# A nanobody against 6-carboxy-5,6,7,8-tetrahydropterin synthase

A glutamate projects from a helix of 6-carboxy-5,6,7,8-tetrahydropterin synthase from Coriobacteriales, where two loops of a designed nanobody meet it. All structures and binding changes described here are computed predictions rather than experimental observations.

Target sequence: MYGLQAEAHFDSAHFLTNYHGKCENLHGHRWRIVATITTENLADGLADNGTSRDMVLDFGAFKRLVAEIADELDHTFLVEEGSLAPSTIAALEAEGFSLTILPFRTTAENLARWIFERLVERSLPVSQVEVDETPNNRAFYSRSPEVAS

Starting nanobody: QVQLVESGGGLVQAGGSLRLSCAASGRTLIIRRMGWFRQAPGKEREFVAAIFIASGSTYYADSVKGRFTISRDNAKNTVYLQMNSLKPEDTAVYYCAAAKSSGNDFGEPESYDYWGQGTQVTVSS

Numbering is sequential along each chain and follows no antibody scheme. The glutamate is target E93, which faces the binder's CDR2 and CDR3. Nearby runs the target strand from S98 to I101, while CDR1 reaches a helix bearing target E68, D71 and E72. Each mutant is made from the template, the best design so far, and compared with it.

## The CDR1 and CDR2 surface

Judged against the starting template, the I30L+A54Y mutant's predicted hold on the target is looser. In the template, binder I30 rests against target E72, while binder A54 lies against target E93 and I101 and hydrogen-bonds to E93 through its backbone. The mutant cannot be placed reliably, so its contacts are unknown and neither mutation can be singled out.

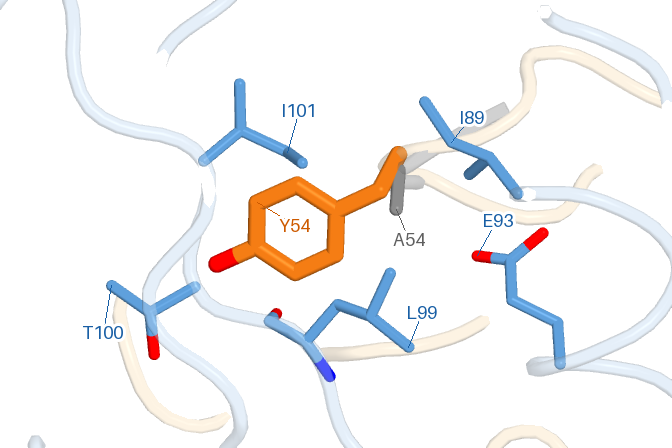
A54Y with the mutant overlaid on the template's pose, showing the old side chain in gray, the new in orange, and target I89, E93, L99, T100 and I101 in blue. These views use one predicted model apiece and draw its polar contacts as dashes; only those that persist from model to model count as bonds in the text.

The R32K+I53H mutant is predicted to bind more tightly and becomes the template. Binder K32 keeps the arginine's contact with target S98 and adds a hydrogen bond to the backbone of target L99, while binder residue 53 only grazes target E93 before and after. The new bond is a plausible source of the gain, although the mutations are not tested separately.

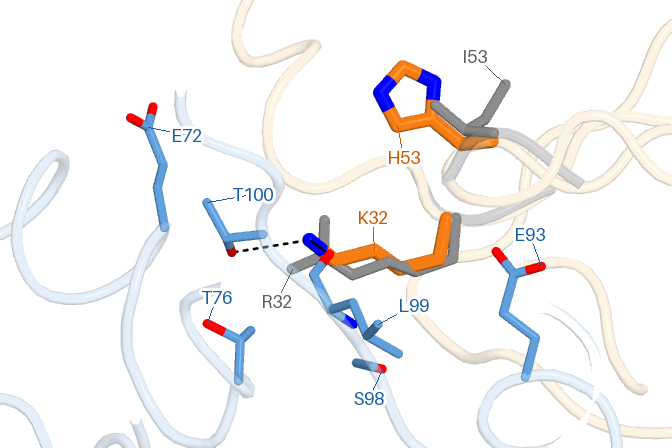
R32K+I53H with target E72, T76, E93, S98, L99 and T100.

Introducing L29T into the binder lowers its predicted affinity. The leucine nestles against target E72 and W114, whereas threonine hydrogen-bonds to E72 and loses the tryptophan. A polar bond apparently does not repay the lost hydrophobic contact, and L29 stays.

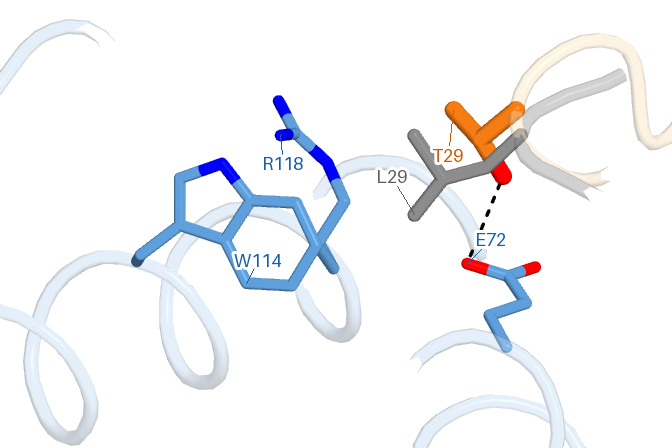
L29T with target E72, W114 and R118.

Against the template, the I30L mutant's modelled hold is firmer, and the mutation is carried forward. Both isomers lie against target E72, but with leucine present, binder R27 also packs against that glutamate. Moving the branch point away from the backbone may let CDR1 settle more closely. This casts suspicion on A54Y in the earlier pair, though the template has since changed.

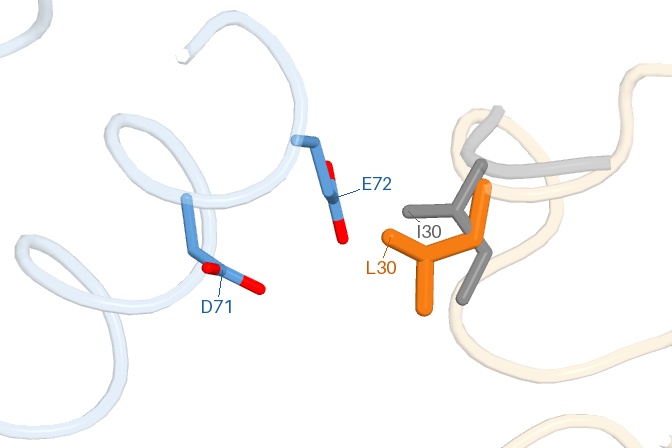
I30L with target D71 and E72.

## The CDR3 loop

The G103L mutant is expected to bind more loosely than the template. Binder G103 forms a backbone-to-backbone hydrogen bond with target E93. Leucine loses it and merely brushes target G96, while binder S102 loses its packing against E93. The loop probably needs glycine's small size or flexibility to approach this closely.

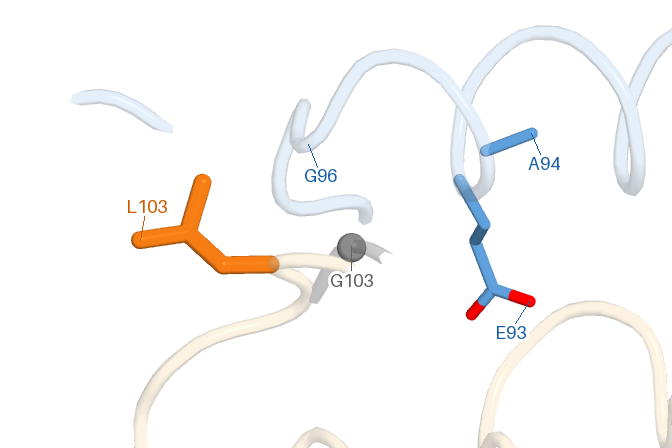
G103L with target E93, A94 and G96.

Introducing K100D reduces the binder's predicted affinity. Lysine and aspartate both make only marginal contact with target S98, so the contacts do not explain the loss. Reversing the charge may be unfavorable near an acidic site, or may disturb CDR3 itself.

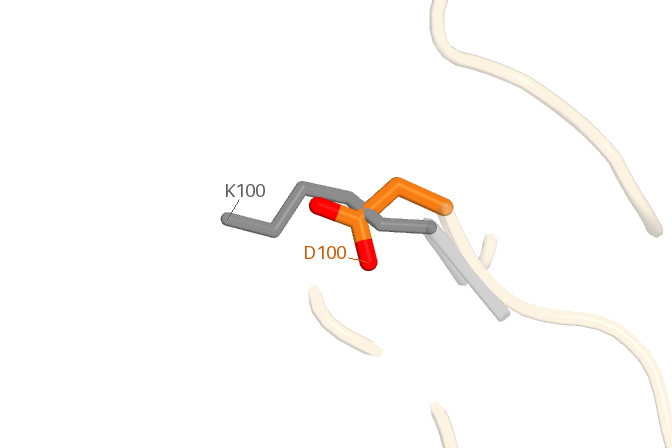
K100D, with no target residue close enough to be drawn.

## CDR2 between helix and strand

Judged against the template, the L29Q+A54N mutant's predicted hold is far looser, and no dependable pose emerges. The mutations put polar amides where binder L29 meets target E72 and W114 and binder A54 meets target E93 and I101. Losing the leucine could be costly, as it is in L29T, but the asparagine may contribute too.

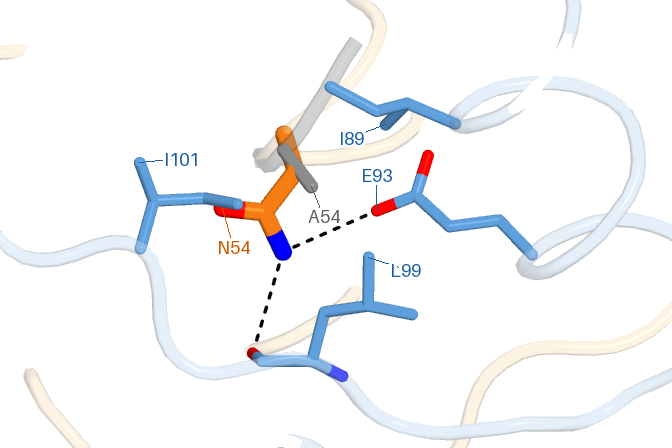
A54N with target I89, E93, L99 and I101.

The A54Y+K100T mutant is predicted to bind on a par with the template, which is retained. Binder Y54 preserves the backbone bond to target E93, spreads along target L99, T100 and I101, and hydrogen-bonds to the backbone of I101. Threonine at binder position 100 stays as remote from target S98 as lysine. A large ring can therefore fit at position 54 in this background, although any benefit could be masked by the second mutation.

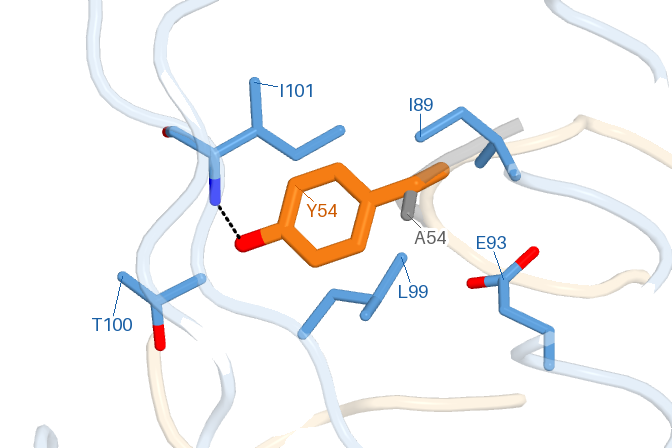
A54Y with target I89, E93, L99, T100 and I101.

Introducing H53Y+A54N lowers the predicted affinity. Binder Y53, like the histidine, scarcely reaches target E93. Binder N54 keeps the backbone bond to E93 and the contact with target I101, and gains hydrogen bonding to E93 and the backbone of target L99. The added bonds may not cover the cost of stripping water from an amide, or the tyrosine may be responsible.

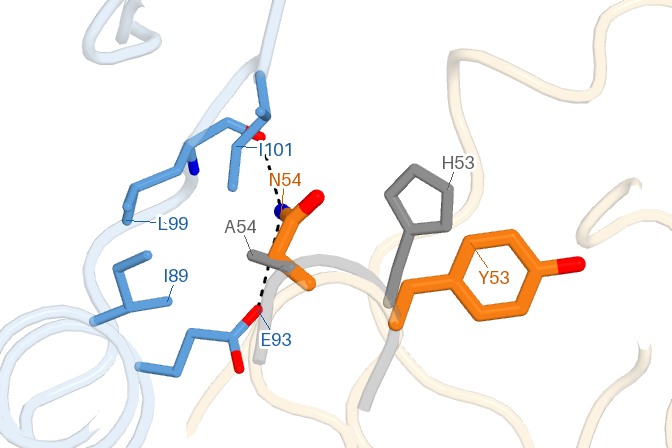
H53Y+A54N with target I89, E93, L99 and I101.

Beside the template, the F52N+S57V mutant's computed hold is neither firmer nor looser, and it is not adopted. Binder N52 leans on target E93 as the phenylalanine does, and binder residue 57 remains at the fringe near target A90. Binder S102 gains a bond to the backbone of E93 but loses contact with target G96. An aromatic ring at position 52 appears dispensable, at least alongside V57.

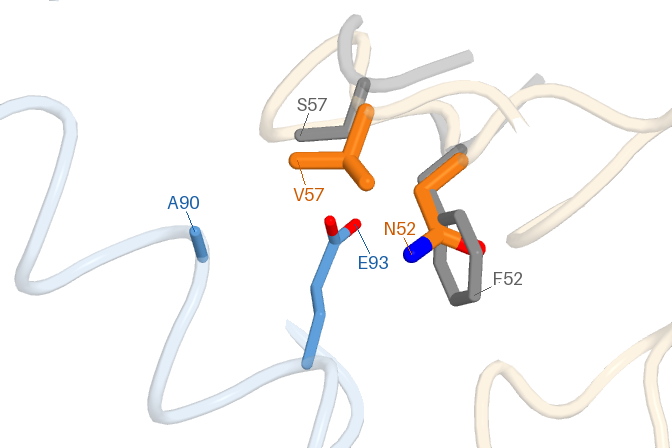
F52N+S57V with target A90 and E93.

The F52E+S55E mutant is predicted to bind far more loosely, and its position on the target is uncertain. In the template, binder F52 touches target E93, while binder S55 sits against target I89 and A90 and hydrogen-bonds to E93 through both backbone and side chain. New carboxylates here would probably repel E93, and glutamate may also be too long for the serine's niche.

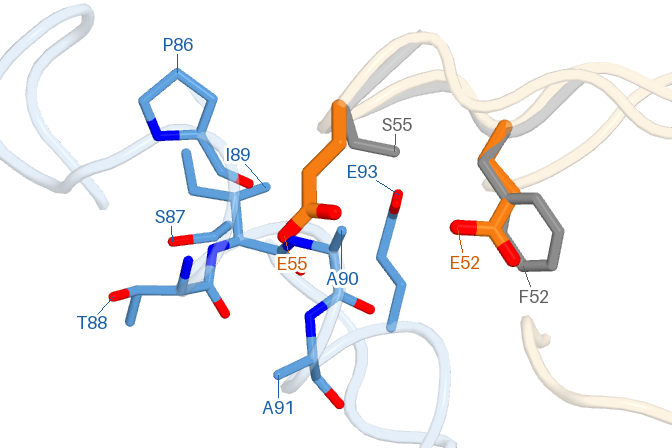
F52E+S55E with the mutant overlaid on the template's pose, showing target P86, S87, T88, I89, A90, A91 and E93.

## The acidic helix

Introducing R27N weakens predicted binding. Binder R27 forms salt bridges with target D71 and E72, lies along target E68 and E72, and hydrogen-bonds to the backbone of E68. Asparagine only skims target E68, E72 and R122. It appears to lack both the reach and the positive charge that suit this helix.

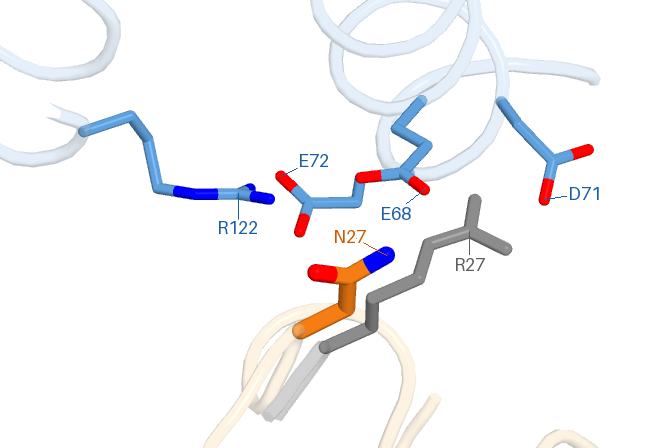
R27N with target E68, D71, E72 and R122.

Judged against the template, the R27H+L29E mutant's modelled hold is far looser, with no trustworthy pose. Histidine is short and mostly uncharged, a poor substitute for the arginine that pairs with target D71 and E72. Glutamate replaces the leucine against target W114 and brings a negative charge toward E72. Either could contribute to the loss.

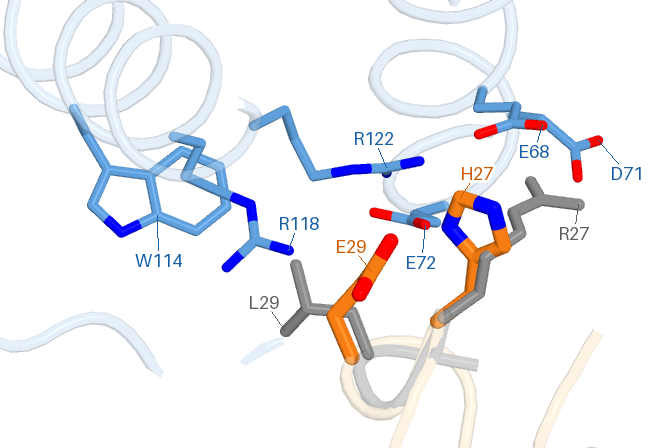
R27H+L29E with the mutant overlaid on the template's pose, showing target E68, D71, E72, W114, R118 and R122.

## The rim around E93

The S57N+S102R mutant is expected to be a much looser binder and cannot be positioned with confidence. In the template, binder S57 is peripheral, whereas binder S102 tucks against target E93 and G96 and hydrogen-bonds to the backbone of target F97. Crowding by arginine seems the likelier cause, despite its complementary charge, but it is not tested alone.

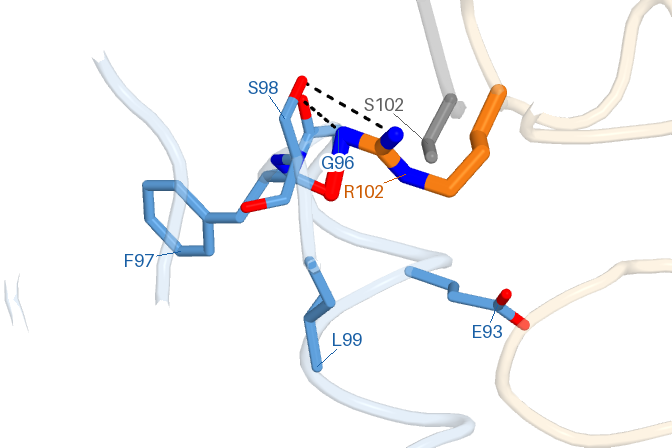
S102R with target E93, G96, F97, S98 and L99.

Introducing F52S+S55T sharply lowers the predicted affinity and leaves the pose unresolved. Serine offers less surface to target E93 than binder F52 does, and threonine adds a methyl group where binder S55 fits against target I89, A90 and E93. Since F52N is tolerated in another pair, suspicion falls on position 55, although serine may simply be too small at 52.

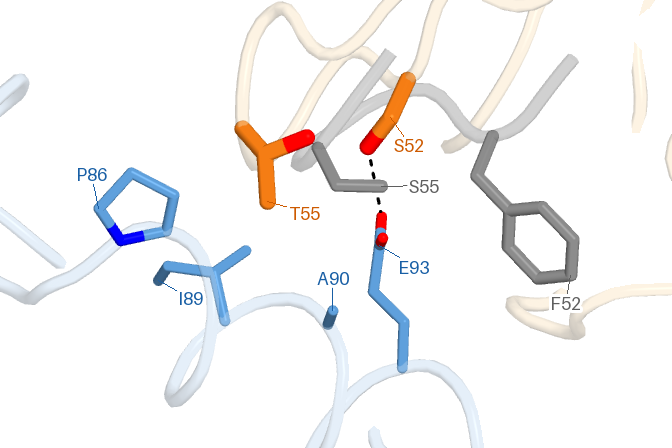
F52S+S55T with target P86, I89, A90 and E93.

Against the template, the S57T+N104L mutant's predicted hold is firmer, and both mutations are kept. Binder T57 still hardly meets target A90. Binder L104 takes over the asparagine's contact with target A94, and binder S102 gains a hydrogen bond to the backbone of target E93. Leucine plausibly suits alanine's methyl group better than an amide does, but the credit cannot be divided.

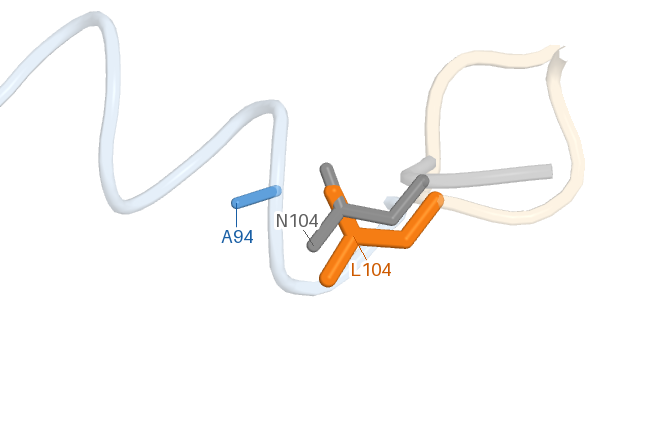
N104L with target A94.

## What the target wants

The best design carries I30L+R32K+I53H+S57T+N104L. It is predicted to bind far better than the starting nanobody, with moderate confidence in the modelled interface.

Final nanobody: QVQLVESGGGLVQAGGSLRLSCAASGRTLLIKRMGWFRQAPGKEREFVAAIFHASGTTYYADSVKGRFTISRDNAKNTVYLQMNSLKPEDTAVYYCAAAKSSGLDFGEPESYDYWGQGTQVTVSS

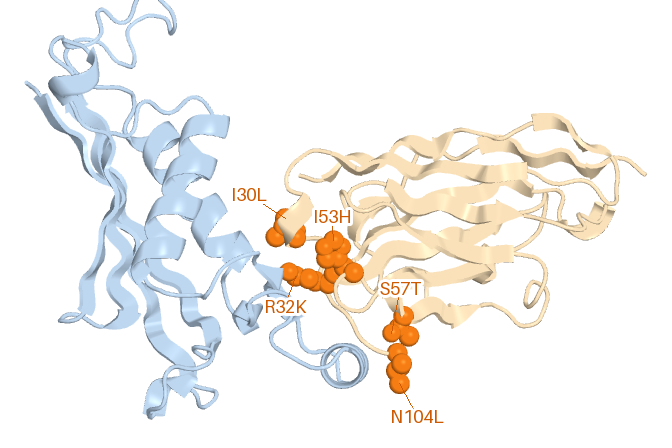
The final complex, with the target in pale blue, the binder in pale orange, and side chains that differ from the start as orange spheres.

At the acidic helix, the predictions favor a long, positive side chain at binder position 27, even with target R122 close by, and leucines at 29 and 30 against target W114 and E72. Along the strand they favor binder K32, reaching the backbone of target L99, in combination with H53.

Around target E93, they favor small residues that allow close hydrogen bonding: binder S55, S102 and G103, of which only the glycine is tested alone. Alanine suffices at binder position 54, and tyrosine there or asparagine at 52 can be accommodated in some combinations without net gain. A hydrophobic leucine at binder position 104, facing target A94, is favored together with T57.

The predictions argue against adding negative charge to the binder, making position 29 polar, shortening R27, or enlarging the serines and glycine that surround target E93.